Interface chemistry of an antibody Fv designed against a Tolumonas auensis protein

The target was the DNA polymerase beta domain protein region from Tolumonas auensis: MKTDEKYGLPIQVVEQLKHIFRSEPRISKVILFGSRAKGNYRNGSDIDLCIEANALTLFDLLKLSDVIEELYLPWKVDLVLMHTIDNPELLKHIQRVGLEFFSSVDEIDETL

The starting binder was an antibody Fv: VH: QVQLQESGPGLVAPSQSLSITCTVSGFSLTSSLVNWVRQPPGKGLEWLGMILPDGDTYYNSALKSRLSISKDNSKSQVFLKMNSLHTDDTARYYCARDLLFGMDYWGQGTTLTVSS VL: DIVLTQSPASLSASVGETVTITCRASGNIENFLAWYQQKQGKSPQLLVYSASRLADGVPSRFSGSGSGTQYSLKINSLQPEDFGSYYCQHQLSFPYTFGGGTKLEIK

Structure prediction before any mutation:
Amino acid sequence: MKTDEKYGLPIQVVEQLKHIFRSEPRISKVILFGSRAKGNYRNGSDIDLCIEANALTLFDLLKLSDVIEELYLPWKVDLVLMHTIDNPELLKHIQRVGLEFFSSVDEIDETL
Amino acid sequence: QVQLQESGPGLVAPSQSLSITCTVSGFSLTSSLVNWVRQPPGKGLEWLGMILPDGDTYYNSALKSRLSISKDNSKSQVFLKMNSLHTDDTARYYCARDLLFGMDYWGQGTTLTVSS
Amino acid sequence: DIVLTQSPASLSASVGETVTITCRASGNIENFLAWYQQKQGKSPQLLVYSASRLADGVPSRFSGSGSGTQYSLKINSLQPEDFGSYYCQHQLSFPYTFGGGTKLEIK
């Protein structure tokens, strides 16, 4: 109906997160999961994001989390690297309900 | 160095259309969003709309039927068009980059006078 | 639309004084509030974003605070260059709106 939100988030919050992901070339895709992907979120629900980036380490993920914390969002942003997930139920959940949040193919058009 | 500069017609008759160009440098329109804001003489600020890096646009609903925002990424230009001008549209028009939920760089603005 | 009500509409203060400007929102804006300074004849300049974060280059005598529907900008130890108009603005939902402004005059 009203289009000033996406995933229950202000449009500019989504854009700011995409901006951060756009600046990391090793990320190929970011998938939203959890309650915001299912549509049953509440006020204060976390933003759960799965990062497809085979060349990133968990240390790199922590640095990315630090950058996101500088946005000072009122919601917690939880990041997980796809290739580090060893819980099959989490993988099934992401496959079933995951929504593409960011893709480097769709977002990065400019040559260096 | 981030810079924005507005360029417009200055004086326009009522019922005509406005076209203002915002030329930016020091950042890419593919990575940052741009807002349009106006200020009538001696009055406060009014948000008009914005354009996202991917080209999506959002408008102040009070003006949406008369506004159009577009851009040319390769020319580093953002365009504001407004139809059916009234004398109430007399104002200084600004473009501003938005970063971290605030408009951190503004152009110097261009004055539009709508008068017969 | 979320309406932002600033108070006072104008105030006078002396160099060295501390002043506080308030901004009340008609609905919860989740700390998506910015403060701008506009000197006469100039473009607005960002002072504070996200309710309490200072923009780059802004002196530490400026501070923002608040949550929900009540926000404040505090200026400690006023300097001659601080006079002008101050606006709050929210970015929670469309349309983004500004407060009516506060004109700060130096005695």
């Amino acid at each position: 109906m009203k289009t000033d939100e996406k995933y229950g988030l202000p449009i500019q919050v989504v854009e700011q997160l995409k901006h951060i992901f756009r600046s990391e070339p090793r990320i190929s895709k970011v998938i939203l999961f959890g309650s915001r992907a299912k549509g049953n979120y509440r006020n204060g629900s976390d933003i759960d994001l799965c990062i497809e980036a085979n060349a990133l380490t968990l240390f790199d993920l922590l640095k990315l989390s630090d950058v996101i914390e500088e946005l000072y969002l009122p919601w917690k942003v939880d990041l997980v690297l796809m290739h580090t997930i060893d819980n099959p139920e989490l993988l099934k959940h992401i496959q079933r309900v995951g929504l593409e949040f960011f893709s480097s193919v769709d977002e990065i058009d400019e040559t260096l | 160095q981030v810079q924005l500069q507005e360029s417009g017609p200055g004086l326009v008759a009522p019922s005509q259309s406005l076209s203002i160009t915002c030329t930016v440098s020091g950042f890419s329109l593919t990575s940052s969003l741009v807002n349009w804001v106006r200020q009538p003489p001696g009055k406060g600020l009014e948000w008009l709309g914005m354009i996202l890096p991917d080209g999506d646009t959002y408008y102040n609903s009070a003006l949406k039927s008369r506004l159009s925002i577009s851009k040319d990424n390769s020319k580093s230009q953002v365009f504001l068009k407004m139809n059916s001008l009234h004398t109430d549209d007399t104002a200084r028009y600004y473009c501003a980059r938005d970063l971290l939920f605030g408009m951190d760089y503004w152009g110097q603005g261009t004055t539009l006078t709508v008068s017969s | 639309d979320i309406v932002l009500t600033q108070s006072p509409a104008s105030l006078s203060a002396s160099v060295g004084e501390t002043v506080t400007i308030t901004c009340r929102a008609s609905g919860n804006i989740e700390n998506f509030l910015a403060w701008y300074q506009q000197k006469q004849g100039k473009s607005p300049q960002l002072l504070v974003y996200s309710a309490s974060r200072l923009a780059d280059g802004v002196p530490s005598r400026f501070s923002g605070s608040g949550s929900g529907t009540q926000y404040s900008l505090k200026i400690n130890s006023l300097q001659p260059e601080d006079f002008g108009s101050y606006y709050c603005q929210h970015q929670l939902s469309f349309p983004y709106t500004f407060g009516g402004g506060t004109k700060l005059e130096i005695k």

Residues are numbered sequentially along each chain, not by an antibody convention. All structures and binding outcomes were computed, and none was measured experimentally.

The target site combined a helix bearing Ile11, Gln12, Val13, Glu15, Gln16 and His19 with a largely hydrophobic stretch from Leu71 to Trp75. Heavy-chain Phe101 and light-chain Phe32 bridged these elements. Each candidate was made from, and compared with, the best design so far, termed the parent sequence.

1. According to the model, heavy-chain Leu100Glu + heavy-chain Phe101Met + light-chain Arg53Val likely diminished binding greatly. In the parent sequence, Phe101 of CDR-H3 lay against target Gln12, Val13, Gln16, Leu71 and Leu73, Leu100 grazed the same surface, and Arg53 hydrogen-bonded to target Tyr72. The candidate could not be placed reliably. Removing an aromatic ring while adding charge beside a hydrophobic patch may have been costly, but the edits were not separated.

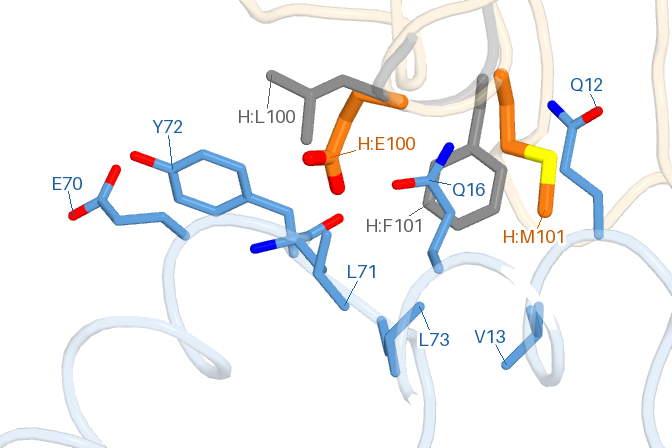
Heavy-chain Leu100Glu + Phe101Met is overlaid on the parent pose near target Gln16, Leu71 and Leu73, with old side chains gray, new ones orange and target residues blue. The close-ups each come from a single predicted structure, whose polar contacts are dashed; the discussion ignores those that don't recur across predictions.

2. The predicted affinity class for heavy-chain Ser31Asn + heavy-chain Tyr58Leu + light-chain Glu30Leu was severely compromised. Ser31 had made a backbone hydrogen bond with target His19, Tyr58 had rested against target Ile11, and Glu30 had brushed target Pro74. No dependable pose emerged. Leucine may have covered Ile11 less well than the broad tyrosine ring, although either accompanying edit could have been responsible.

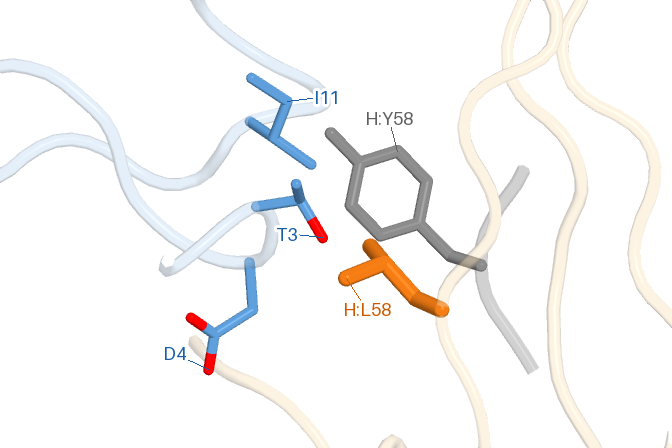
Heavy-chain Tyr58Leu is shown with target Thr3, Asp4 and Ile11.

3. When heavy-chain Ser31Arg was put into the binder, computed affinity roughly held. This CDR-H1 position kept its backbone hydrogen bond with target His19 and added packing against target Arg22. Repulsion between the like charges may have offset the extra contact, and the edit was not retained.

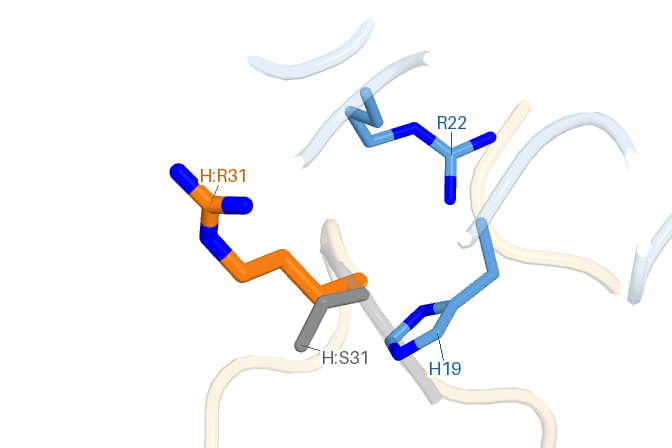
Heavy-chain Ser31Arg is shown with target His19 and Arg22.

4. The computed assessment of heavy-chain Leu99Ile + heavy-chain Leu100Val + light-chain Ser50Thr was that it seemed to hurt binding. Where Leu99 had only grazed target Gln16, Ile99 formed a backbone hydrogen bond with it and packed against target His19. Val100 lost the leucine's marginal contact with target Leu71, while Thr50, like the serine, stayed peripheral. These contacts did not readily explain the decline.

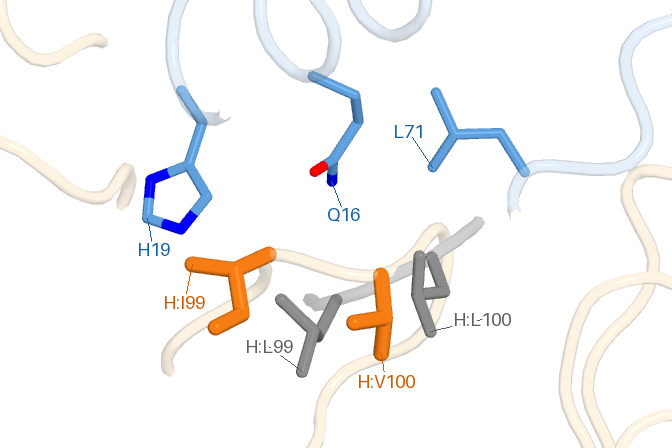
Heavy-chain Leu99Ile + Leu100Val is shown with target Gln16, His19 and Leu71.

5. Predicted affinity for the heavy-chain Tyr58Asn + Asp98Trp + Leu100Ile candidate went down sharply. The edits removed the ring against target Ile11 and replaced the aspartate hydrogen-bonded to target Gln12; Leu100 had made only faint contact. Tryptophan could have crowded the space beside Gln12, but the new arrangement was too uncertain to show this.

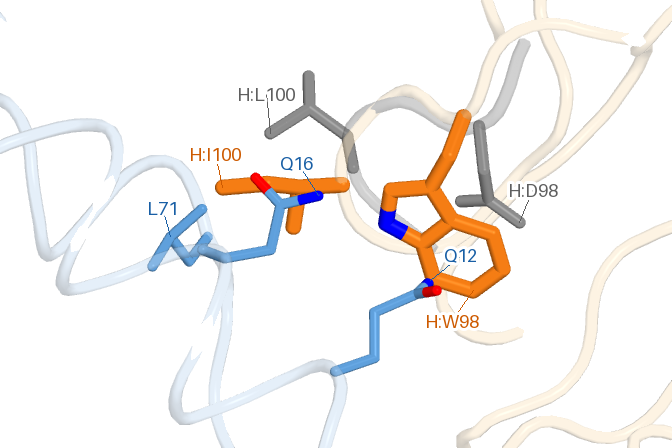
Heavy-chain Asp98Trp + Leu100Ile is overlaid on the parent pose near target Gln12, Gln16 and Leu71.

6. Heavy-chain Asp98Met + heavy-chain Phe101Tyr + light-chain Arg53Tyr appeared to impair modelled binding severely, leaving no credible pose. Methionine lacked the carboxylate that suited target Gln12, and Tyr53 replaced the arginine that had engaged target Tyr72. Tyr101 kept a ring but added a hydroxyl, which may have been hard to accommodate near target Leu71 and Leu73.

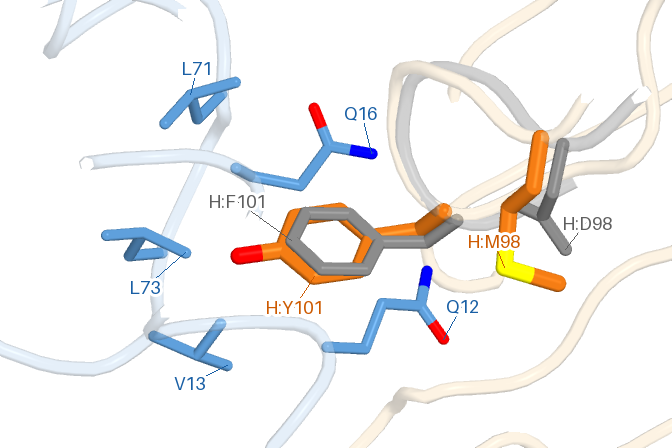
Heavy-chain Asp98Met + Phe101Tyr is shown with target Gln12, Val13, Gln16, Leu71 and Leu73.

7. The model indicated that heavy-chain Ser28Thr + light-chain Arg53Gly + light-chain Tyr96Arg likely weakened binding substantially. Ser28 had no consistent target contact, and Tyr96 had only skimmed target Gln12, but Arg53 of CDR-L2 had both packed against and hydrogen-bonded to target Tyr72. Losing that side chain or adding charge near Gln12 were plausible causes, though the complex remained unresolved.

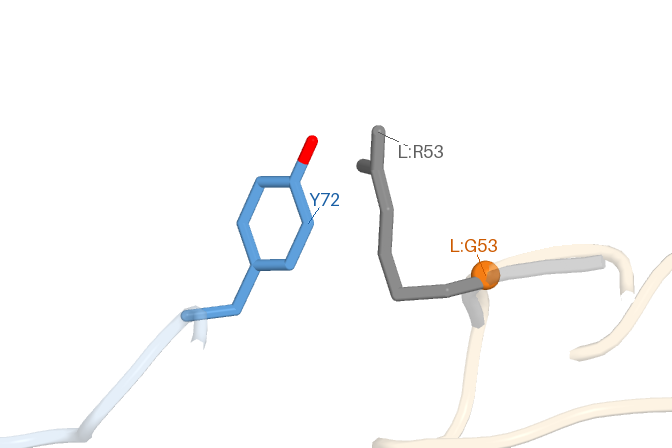
Light-chain Arg53Gly is overlaid on the parent pose beside target Tyr72.

8. The predicted affinity class for light-chain Phe94Leu was improved. Both side chains at this CDR-L3 position packed against target Asp4 and Ile11. Elsewhere, heavy-chain Asp56 gained a salt bridge with target Lys6, and light-chain Gln91 gained packing against target Gln12. The smaller hydrophobic residue may have let the Fv settle more closely, and this candidate became the parent sequence.

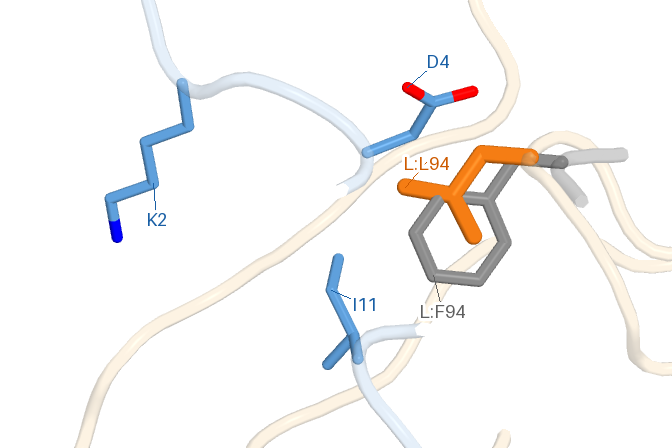
Light-chain Phe94Leu is shown with target Lys2, Asp4 and Ile11.

9. When light-chain Leu94Gly was introduced, expected affinity fell steeply. Glycine offered no side chain to replace the leucine against target Asp4 and Ile11, and no reliable placement was found. The position therefore seemed to need moderate hydrophobic bulk, although added loop flexibility could also have contributed.

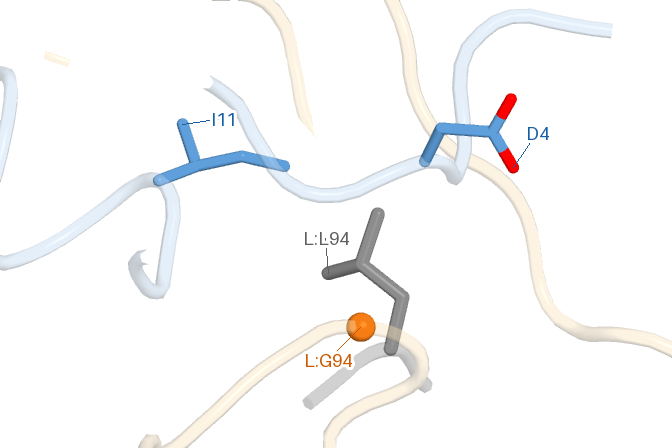
Light-chain Leu94Gly is shown with target Asp4 and Ile11.

10. Heavy-chain Asp54Lys + heavy-chain Tyr58Val + light-chain Glu30Arg seemed, in the prediction, to hurt binding badly. Tyr58 of CDR-H2 had by now packed against target Lys2 as well as Ile11, a span that valine may have been too short to cover. The charge reversals affected marginal contacts, those of Asp54 with target Lys18 and Glu110 and of Glu30 with target Pro74. Without a trustworthy pose, the cause stayed open.

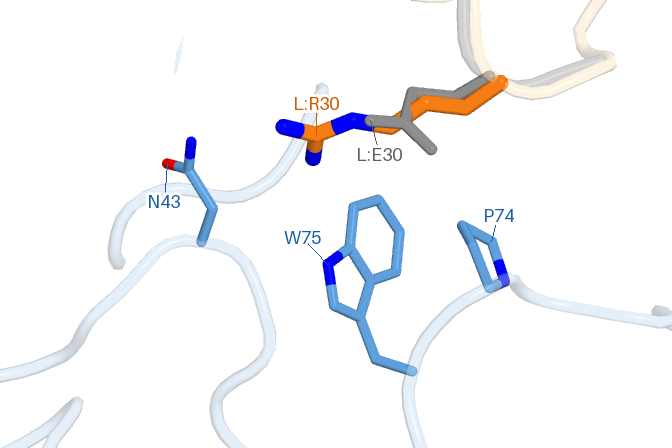
Light-chain Glu30Arg is overlaid on the parent pose near target Asn43, Pro74 and Trp75.

11. Predicted affinity for the heavy-chain Ser31Asn + Leu33Gly + Tyr58His candidate dropped far below that of the parent sequence. The original residues had engaged target His19, Glu15, and Lys2 with Ile11, respectively; the new contacts could not be established. Glycine removed the side chain against Glu15, and histidine offered a smaller, more polar ring, so reduced packing was a possible explanation.

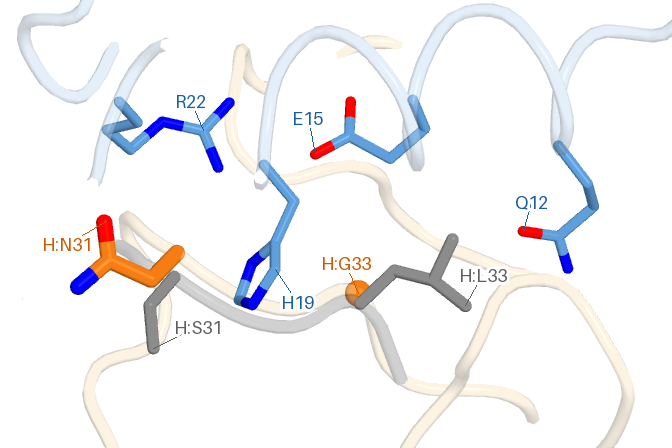
Heavy-chain Ser31Asn + Leu33Gly is overlaid on the parent pose near target Glu15, His19 and Arg22.

12. Light-chain Glu30Asp appeared to have essentially no effect on computed binding. Glutamate had brushed target Pro74, and aspartate lightly touched both Pro74 and Trp75. Shortening this peripheral CDR-L1 side chain while keeping its charge presumably disturbed little. The edit was not carried forward.

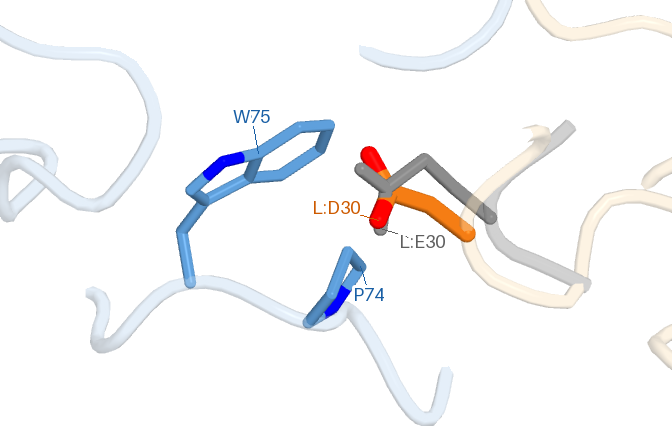
Light-chain Glu30Asp is shown with target Pro74 and Trp75.

13. By the model's account, heavy-chain Leu33Val + light-chain Phe32Leu + light-chain Tyr96Arg likely diminished binding greatly. Leu33 had lain against target Glu15, Phe32 against target Val13, Pro74 and Trp75, and Tyr96 against target Gln12. Aromatic rings pack well with proline and tryptophan, so losing Phe32 may have mattered, but that edit was not isolated and no convincing pose resulted.

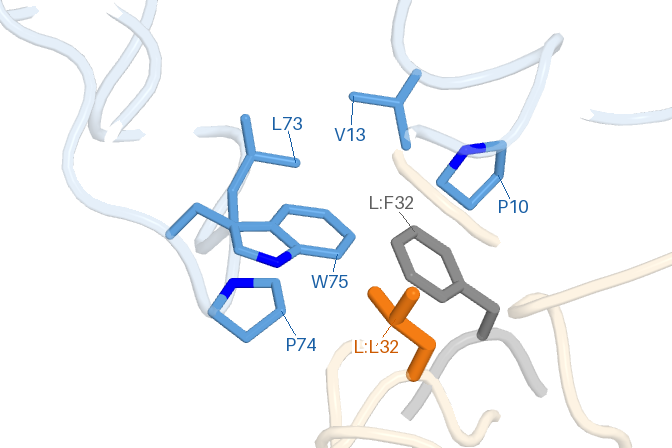
Light-chain Phe32Leu is shown with target Pro10, Val13, Leu73, Pro74 and Trp75.

14. The computed affinity class for heavy-chain Ser31Ile was severely compromised. Packing against target His19 replaced the backbone hydrogen bond. Heavy-chain Asp56 also lost its salt bridges with target Lys2 and Lys6, and heavy-chain Thr57 its backbone hydrogen bond with Lys2. Since the larger arginine had been tolerated here, isoleucine's branching or hydrophobicity seemed likelier than its size to have shifted the fit.

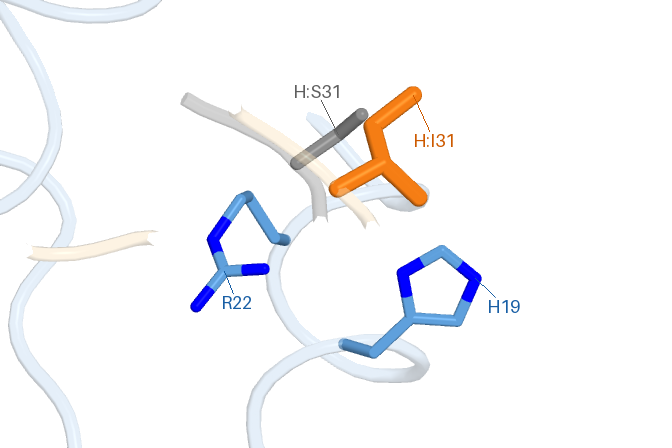
Heavy-chain Ser31Ile is shown with target His19 and Arg22.

15. When heavy-chain Ser32Ile + Asp98Ser + Leu100Asn was put into the binder, predicted affinity rose. Ile32 packed against target His19, where serine had made no lasting contact, and Asn100 turned a glancing contact with target Gln16 into a backbone hydrogen bond. Ser98 gave up the hydrogen bond to target Gln12, and heavy-chain Asp56, Thr57 and Tyr58 lost contacts with target Lys2. The gains along the helix apparently outweighed these losses, and the edits entered the parent sequence together.

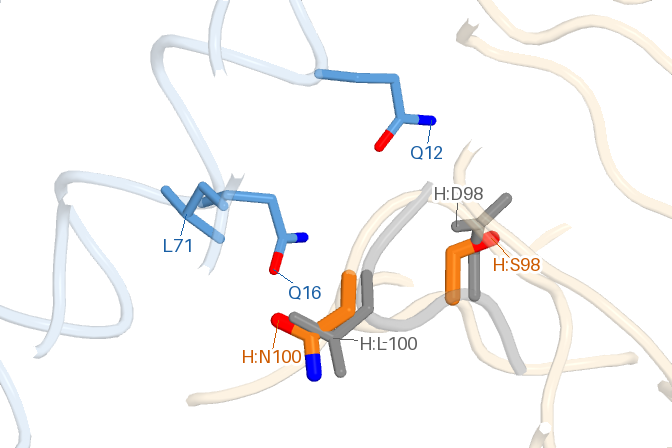
Heavy-chain Asp98Ser + Leu100Asn is shown with target Gln12, Gln16 and Leu71.

16. The modelled assessment of heavy-chain Ser31Asp + Leu33Pro + Gly102Ala was that it seemed to help binding. Ser31 had made backbone hydrogen bonds with target His19 and Arg22; Asp31 hydrogen-bonded to both and added a salt bridge with Arg22. Pro33 preserved packing against target Glu15, while position 102 still made no steady contact. Heavy-chain Thr57 and Tyr58 regained target Lys2, light-chain Tyr96 replaced light-chain Gln91 in hydrogen-bonding to target Gln12, and heavy-chain Pro53 lost its packing against Glu15. Charge complementarity was a plausible, though unisolated, contributor, and all three edits were kept.

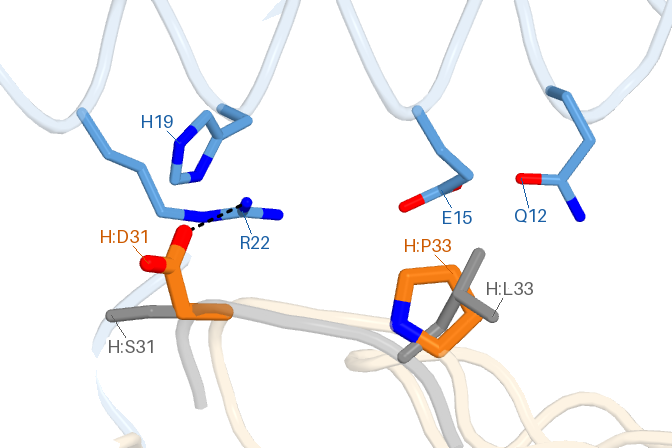
Heavy-chain Ser31Asp + Leu33Pro is shown with target Gln12, Glu15, His19 and Arg22.

17. Predicted affinity for heavy-chain Asp31Glu + heavy-chain Leu99Ser + light-chain Ser50Tyr went down sharply. Glu31 kept the backbone hydrogen bond with target Arg22 but lost the salt bridge and the bond to target His19, suggesting that length mattered alongside charge. Ser99 lost the leucine's packing against His19. Tyr50 reached beyond the serine's faint contact with target Leu71 to pack against target Tyr72 and hydrogen-bond to its backbone, yet light-chain Phe32 lost its packing against target Pro74. The gains apparently did not compensate.

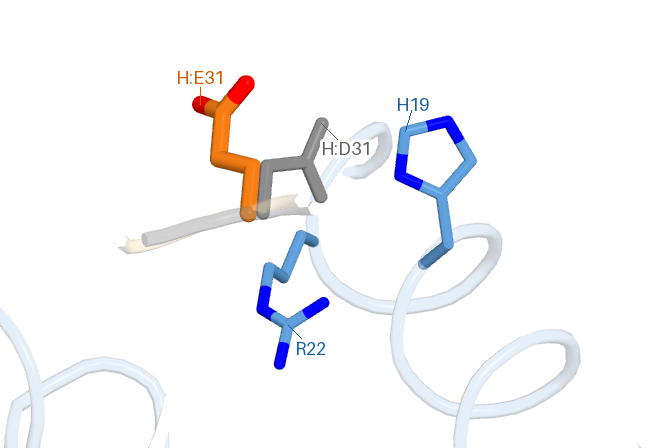
Heavy-chain Asp31Glu is shown with target His19 and Arg22.

The best design was candidate 16, predicted to bind far better than the starting Fv through a confidently modelled interface. It carried heavy-chain Ser31Asp + Ser32Ile + Leu33Pro + Asp98Ser + Leu100Asn + Gly102Ala and light-chain Phe94Leu.

Its sequence was: VH: QVQLQESGPGLVAPSQSLSITCTVSGFSLTDIPVNWVRQPPGKGLEWLGMILPDGDTYYNSALKSRLSISKDNSKSQVFLKMNSLHTDDTARYYCARSLNFAMDYWGQGTTLTVSS VL: DIVLTQSPASLSASVGETVTITCRASGNIENFLAWYQQKQGKSPQLLVYSASRLADGVPSRFSGSGSGTQYSLKINSLQPEDFGSYYCQHQLSLPYTFGGGTKLEIK

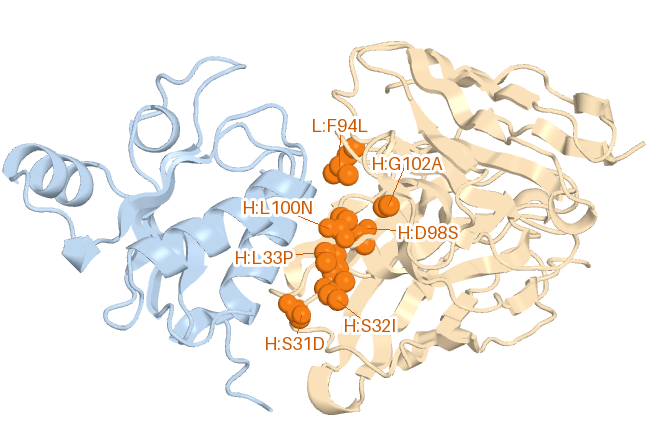
The final complex is shown with the target pale blue, the binder pale orange and side chains that differ from the start as orange spheres.

The predictions favored an aromatic center, with heavy-chain Phe101 and light-chain Phe32 covering target Val13 and the Leu71 to Trp75 stretch. Beside it, light-chain Arg53 engaged target Tyr72 and formed a salt bridge with target Glu70. Around target Ile11, they favored heavy-chain Tyr58, accompanied by heavy-chain Met50 and Leu52, and a medium-sized hydrophobic residue at light-chain 94, where leucine gave the only gain traceable to a single edit. Along the helix, the favored design placed a short acid at heavy-chain 31 against target Arg22, hydrophobic residues at heavy-chain 32 and 99 against target His19, and heavy-chain Pro33 against target Glu15. Heavy-chain Asn100 and light-chain Tyr96 hydrogen-bonded to target Gln16 and Gln12, respectively.

The clearest choices to avoid were glycine at light-chain 94 and isoleucine at heavy-chain 31. Predicted binding also fell greatly whenever heavy-chain Asp31, Tyr58 or Phe101, or light-chain Phe32, Arg53 or Tyr96, was replaced. Those replacements always accompanied other edits, so the predictions favored preserving these residues without establishing that each was essential.